The target is lipoate--protein ligase from an Altiarchaeales archaeon, possibly a single domain of it.

Target sequence: MEFQEVKMLSSNYKSSGGLIRIRADIQENKINDIMITGDFFIFPDSRIEEIENALEGKELNLDEIRNTIDEILKDSQSTLETEDFVNAIAGLQQEKLAE

Starting nanobody, numbered sequentially along the chain like the target: DVQLVESGGGLVQAGGSLRLSCAASGFTFSDYNVYWGRQAPGKGREWVSGISVLGRFTAYASSVKGRFTISRDNAKNTLYLQMNNLKPEDTALYYCVKARRPGVYRSESREKYDYWGQGTQVTVSS

Predicted starting complex, target first:
Amino acid sequence: MEFQEVKMLSSNYKSSGGLIRIRADIQENKINDIMITGDFFIFPDSRIEEIENALEGKELNLDEIRNTIDEILKDSQSTLETEDFVNAIAGLQQEKLAE
Amino acid sequence: DVQLVESGGGLVQAGGSLRLSCAASGFTFSDYNVYWGRQAPGKGREWVSGISVLGRFTAYASSVKGRFTISRDNAKNTLYLQMNNLKPEDTALYYCVKARRPGVYRSESREKYDYWGQGTQVTVSS
């Protein structure tokens, strides 16, 4: 098997509530893998894993992603809001198009 | 080994103040969000306040907002909670908690559970 470098897309988004960093493997407009890190507070922080898991295998569709994240962040305590994550993910879409 | 050692609890009259400290060891303190939880007698554990890895972003439960201030000193591996205008309903065992997920971009591994210290007792008399 030949090894090919897989291009991981990345996005850094600064908001008043923190910094969101995203790395994602996107193939044919699907999110194969996604990792969310940064400098922000969220409780419980398992919500970040829930977002990562829920987006894995999904189309990069910002309206659907917004609805998914909004549901996951219900009853959480955070310095961030749903739209902060959506804006960070939108940065992946911009990087993908520039290829 | 992860260790979180809380201190600074005690008995105080309503309206008084206390400052809690949590000495952290066994992990890279500055890589993790940390927070305070508490458990009053006969109740479940409740989240009190959290702070981001560099200390720039904080959040508070509505019941303590404006009265409690969370801070951290990454050079000393220490988390703090300044508690002012204490009320009898603040009586609880207060826990320092390390979030299981690193907040910085270097999270190659993820722990399964948050780590809770043994706690320090705060008792507020009326």

All structures and outcomes here come from computer prediction, with nothing measured in a lab.

Q: What happens when the binder's CDR2 changes from S to I at position 52?

A: The change is predicted to impair binding. S52 hydrogen-bonds to target D39 and rests against F40, whereas the I52 variant has no reliably modelled pose. Isoleucine is bulkier and has no hydroxyl to offer the aspartate, either of which may explain the loss. The starting design remains the parent sequence.

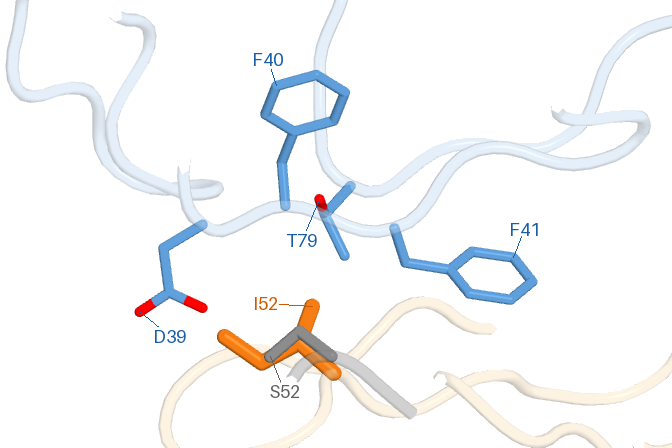
S to I at position 52 beside target D39, F40 and F41, with the old side chain gray, the new one orange and target residues blue. The close-ups each come from a single predicted structure, whose polar contacts are dashed; the text follows the consensus of the predictions, so the two can differ.

Q: How does R to K at position 110, in CDR3, compare with the parent sequence?

A: Predicted binding is about the same. R110 forms a salt bridge with target E52, while K110 keeps the positive charge but makes no lasting contact. That bridge therefore seems to contribute little. R110 is retained.

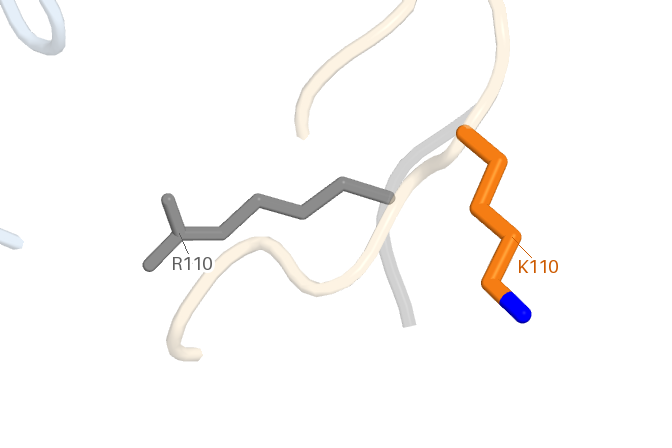
R to K at position 110, with the old binder laid onto the new pose and no target residue near enough to draw.

Q: What comes of F to Y at position 57, in CDR2?

A: The variant is predicted to bind more tightly. Both rings lie against target G17, G18, D39 and T79, and the salt bridge from binder R56 to D39 disappears. Tyrosine's added hydroxyl may suit this partly polar patch, although the contacts themselves do not explain the gain. Y57 enters the parent sequence.

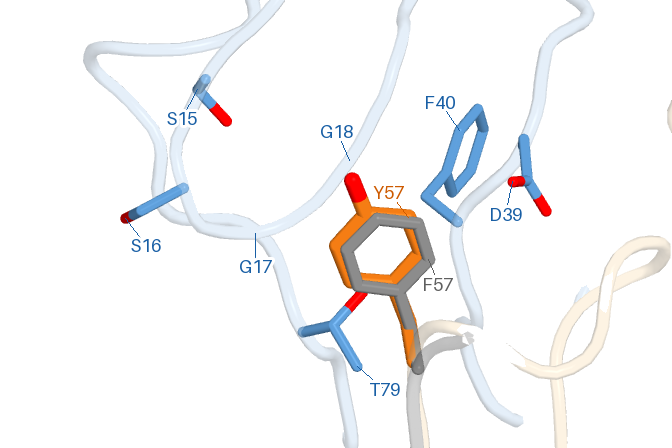
F to Y at position 57, near target G17, G18, D39 and T79.

Q: In CDR1, what is the effect of N to F at position 33?

A: It is computed to be unfavorable. N33 hydrogen-bonds to the backbone of target F40 and touches F41. F33 spreads across F40, F41, I42 and D45 but cannot make that bond. Elsewhere, binder Y57 reaches target S16, and binder V53 loses contact with D39. The broader contact apparently does not repay the loss of a well-placed polar group, so N33 stays.

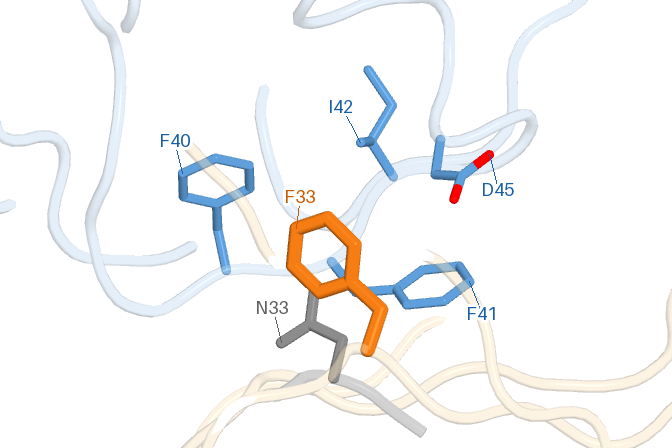
N to F at position 33, with target F40, F41, I42 and D45.

Q: How does the binder fare with R to A at position 100, in CDR3?

A: It is predicted to bind more weakly. R100 forms salt bridges with target D45 and E49, while A100 only grazes D45. The binder also loses V53's contact with D39 and R110's bridge to E52. A methyl group is probably too small to fill this place beside the target's helix. The change is dropped.

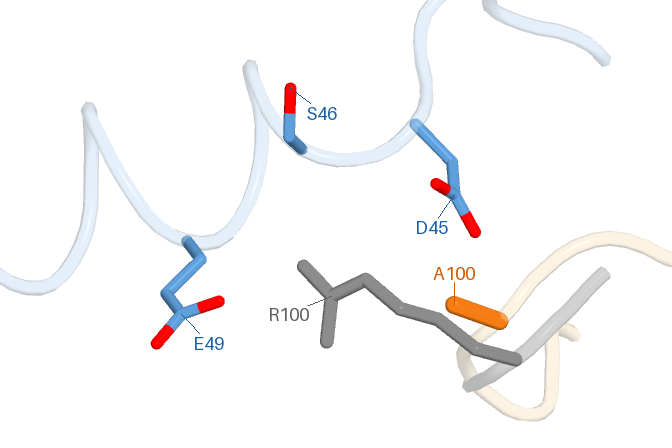
R to A at position 100, facing target D45, S46 and E49.

Q: What does R to S at position 101, also in CDR3, do?

A: It leaves predicted binding essentially unchanged. R101 hydrogen-bonds to the backbone of target I36, lies along I48 and pairs with E52, whereas S101 hydrogen-bonds to D45. Binder R56 regains its bridge to D39, while V53 and L54 lose their side-chain contact with D39 and G103 loses its backbone bond to target G38. The new interactions may offset the lost ones. The parent sequence keeps R101.

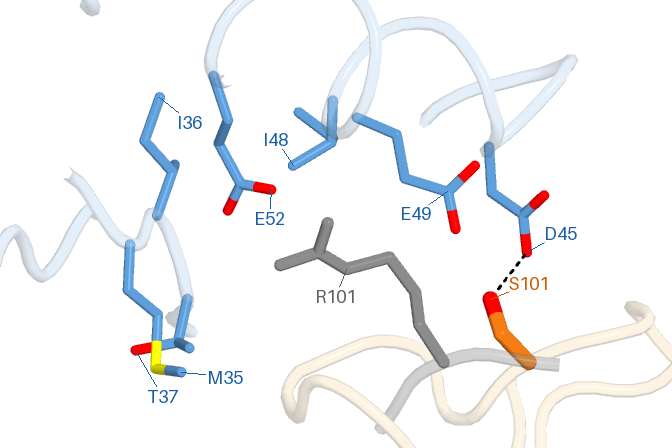
R to S at position 101, among target I36, D45, I48 and E52.

Q: Back in CDR2, what follows from Y to L at position 57?

A: The change is predicted to destabilize the complex severely. Y57 covers target G17, G18, D39 and T79, but with L57 the binder cannot be placed with confidence. Glycines leave the target's backbone exposed, and a flat ring plausibly fits that surface far better than a branched aliphatic chain. Y57 stays.

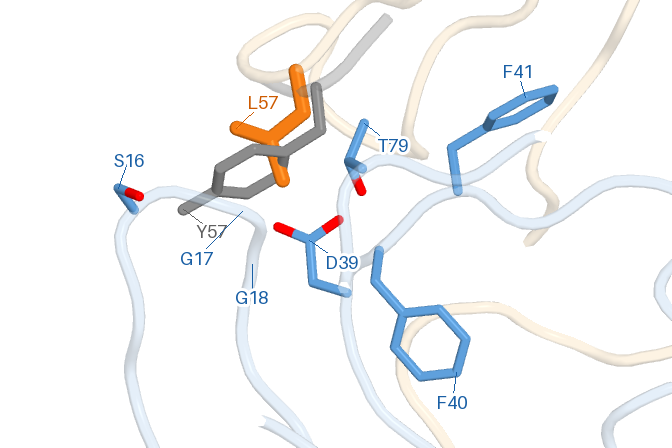
Y to L at position 57, by target G17, G18, D39 and T79.

Q: What is the result of R to Y at position 101 in CDR3?

A: This is predicted to impair binding. The modelled pose becomes uncertain, leaving no dependable counterpart to R101's contacts with target I36, I48 and E52. Since serine is tolerated here, the lost charge alone is an unlikely cause, and a rigid, bulky ring may simply fit poorly. The parent sequence is unchanged.

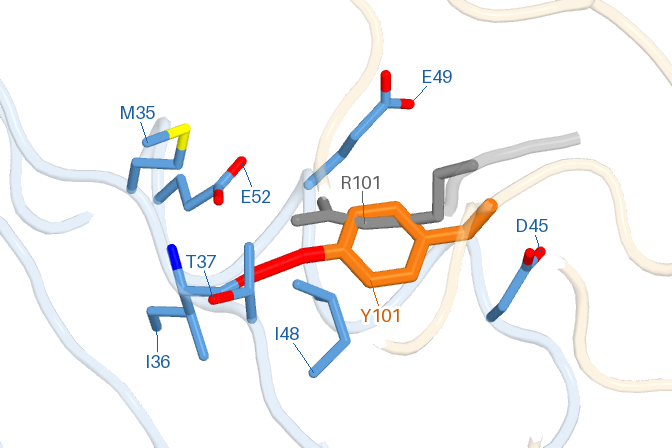
R to Y at position 101, near target I36, I48 and E52.

Q: How does Y to R at position 57 in CDR2 turn out?

A: Weaker binding is predicted. Arginine could in principle pair with target D39, but no trustworthy pose emerges to replace the one with Y57 against G17, G18, D39 and T79. Together with the leucine result, this suggests that the site prefers an aromatic ring. Y57 is kept.

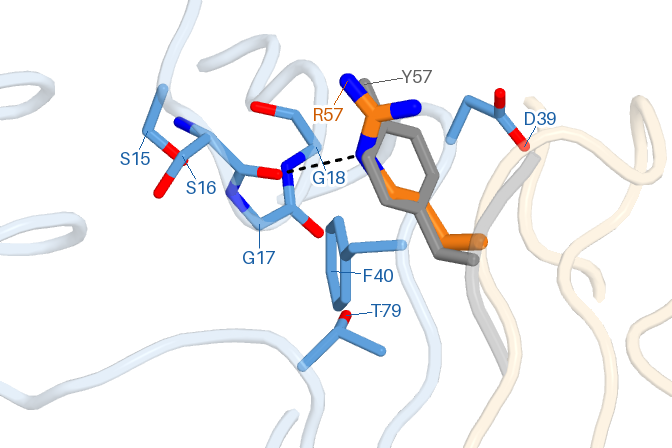
Y to R at position 57, alongside target G17, G18, D39 and T79.

Q: What happens in CDR1 with N to D at position 33?

A: The change is computed to be unfavorable. N33 bonds to the backbone of target F40 and touches F41, while the D33 complex is too uncertain to interpret. Aspartate has nearly the same shape but brings a negative charge to an acidic target surface. Like phenylalanine, it also lacks a side-chain hydrogen-bond donor, which may be the shared problem. N33 remains.

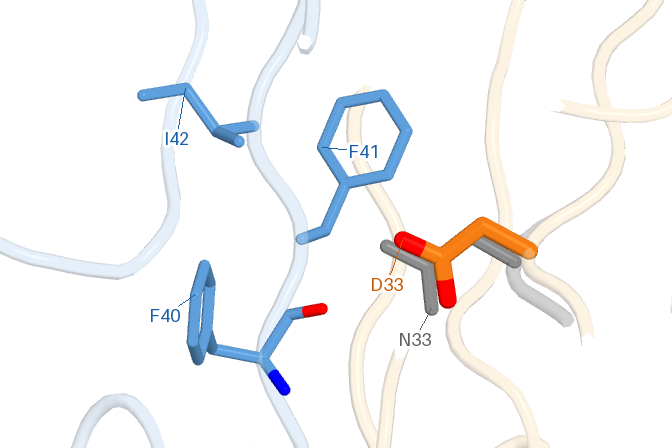
N to D at position 33, next to target F40, F41 and I42.

Q: What is the outcome of R to H at position 100 in CDR3?

A: The computed effect is about neutral. H100 replaces the salt bridges to target D45 and E49 with hydrogen bonds and touches S46. Backbone hydrogen bonds also appear from binder R101 to D45 and from binder V104 to G38. A full positive charge seems unnecessary here, but with no clear gain, R100 is retained.

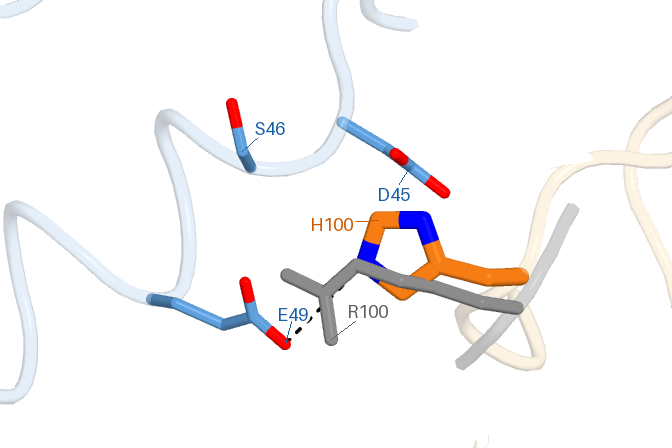
R to H at position 100, with target D45, S46 and E49.

Q: Later in CDR3, what does D to L at position 114 bring?

A: It is predicted to destabilize the complex. D114 sits near the like-charged target D45, so removing its charge might look helpful, yet the L114 variant has no convincing pose. The contacts do not explain this result, though the aspartate may support the shape of CDR3. D114 stays.

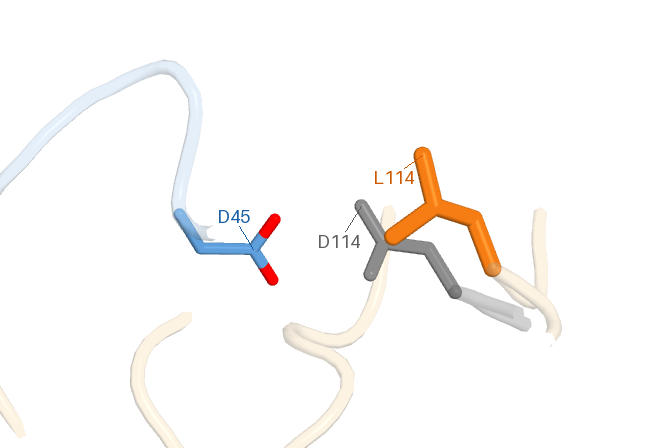
D to L at position 114, near target D45.

Q: How does the complex respond to G to R at binder position 50, in CDR2?

A: The binder is predicted to bind far more weakly. G50 just brushes target F41, and no reliable arrangement is found with R50. Glycine probably leaves room for the target's ring, which a long, charged side chain would crowd. The change is discarded.

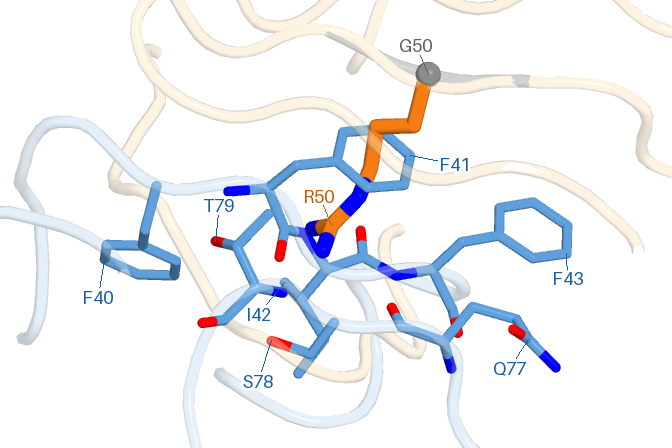
G to R at position 50, with the variant laid onto the earlier design's pose near target F40, F41, F43 and Q77.

Q: What comes of R to L at position 100 in CDR3?

A: Predicted binding hardly changes. L100 gives up the salt bridges to target D45 and E49 and bonds to D45 through its backbone. Binder R106 gains a salt bridge with target D33, a hydrogen bond to the I34 backbone and contact with M35, while binder S52, V53 and L54 lose interactions with D39. These shifts may balance out. With histidine and leucine tolerated but alanine unfavorable, size seems to matter more than charge. R100 remains in the parent sequence.

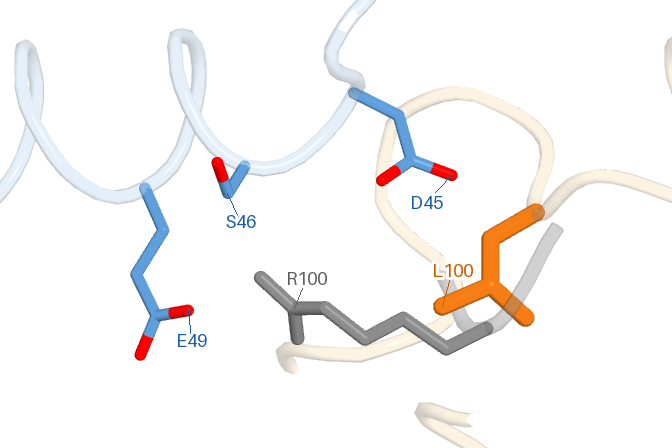
R to L at position 100, beside target D45, S46 and E49.

Q: In CDR2, what is the effect of L to S at position 54?

A: The change is predicted to improve binding greatly. L54 bonds to target D39 through its backbone and leans a hydrophobic side chain against the charged residue. S54 keeps the backbone bond and adds one from its hydroxyl, likely a much better match for a carboxylate. Binder R101 also gains a salt bridge with target E49, while binder A59 loses contact with F41. S54 joins Y57 in the parent sequence.

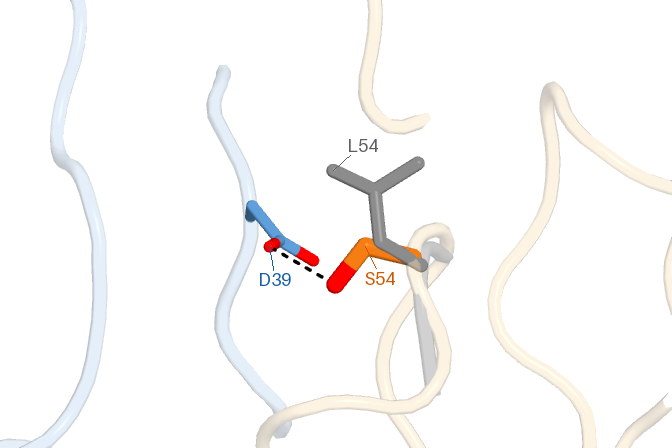
L to S at position 54, next to target D39.

Q: How does Y to D at position 105, in CDR3, fare?

A: It is predicted to stabilize the complex. Y105 only skims target T37, and D105 has similarly faint contact with M35 and T37, so the contacts offer little explanation. A small, charged residue may suit this edge of the interface better than a large ring. D105 is carried into the parent sequence.

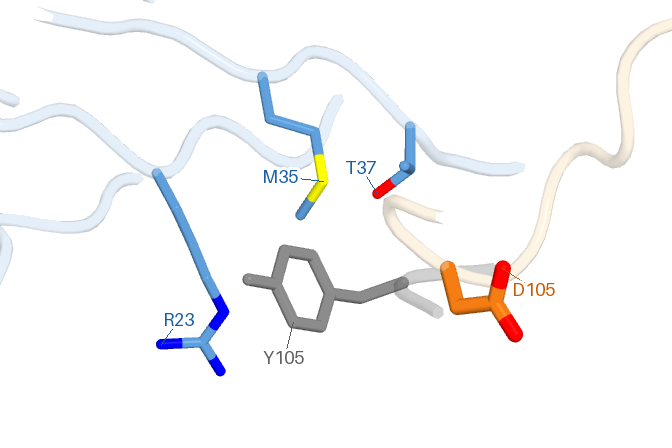
Y to D at position 105, near target R23, M35 and T37.

Q: What follows from V to A at position 53 in CDR2?

A: The variant is predicted to bind more weakly. V53 nestles against target D39 and bonds to it through the backbone, whereas A53 scarcely reaches it. Binder S52 also loses its close fit against D39, and S54 loses its backbone bond. Valine's branched side chain may hold the loop in shape around the aspartate, so V53 is kept.

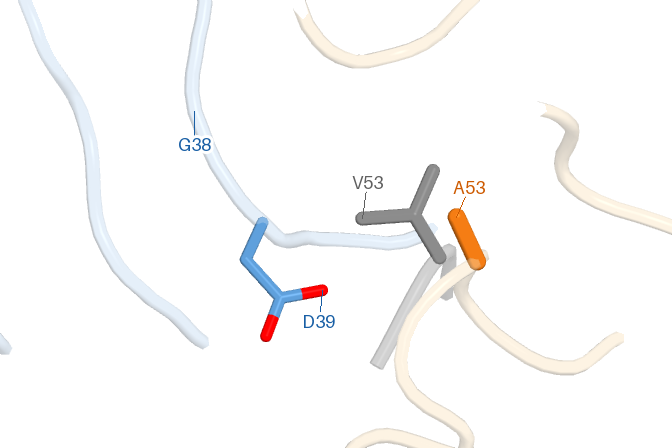
V to A at position 53, by target G38 and D39.

Q: What does I to V at position 51, in CDR2, do?

A: It makes no clear difference to predicted binding. Both residues have only marginal contact with target F41, and removing a single carbon from a side chain that is so little involved probably disturbs nothing important. I51 stays.

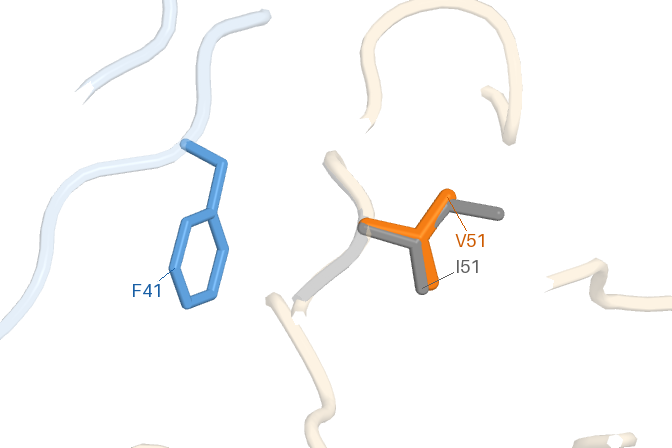
I to V at position 51, near target F41.

The best design overall carries F to Y at position 57, L to S at position 54 and Y to D at position 105. It has a confidently modelled interface and is predicted to bind far more tightly than the starting nanobody.

Final sequence: DVQLVESGGGLVQAGGSLRLSCAASGFTFSDYNVYWGRQAPGKGREWVSGISVSGRYTAYASSVKGRFTISRDNAKNTLYLQMNNLKPEDTALYYCVKARRPGVDRSESREKYDYWGQGTQVTVSS

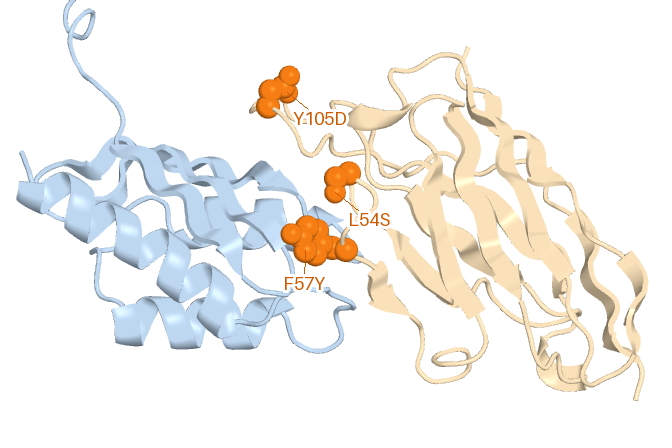
The whole final complex, with the target pale blue, the binder pale orange and the side chains that differ from the start as orange spheres.

The predictions favor a binder that surrounds target D39 with hydrogen-bond donors, using small serines at positions 52 and 54 and the backbone of V53 and S54, with valine preferred to alanine at 53. They favor an aromatic ring at 57, tyrosine over phenylalanine, against the target's S16 to G18 stretch and T79. Target F41 and F43 are met by binder Y35 and W47, which no round tests. Beside them, the predictions favor N33 bonding to the target's F40 backbone and glycine leaving space at 50.

In CDR3, R100 and R101 face the target's acidic D45, E49 and E52, and G103 bonds to the G38 backbone. Neither arginine appears essential alone, since 100 accepts histidine or leucine and 101 accepts serine. Aspartate is favored over tyrosine at 105 and over leucine at 114, for reasons the contacts leave open. The predictions argue against large hydrophobic side chains at 52 and 54, leucine or arginine at 57, phenylalanine or aspartate at 33, arginine at 50, alanine at 100 and tyrosine at 101.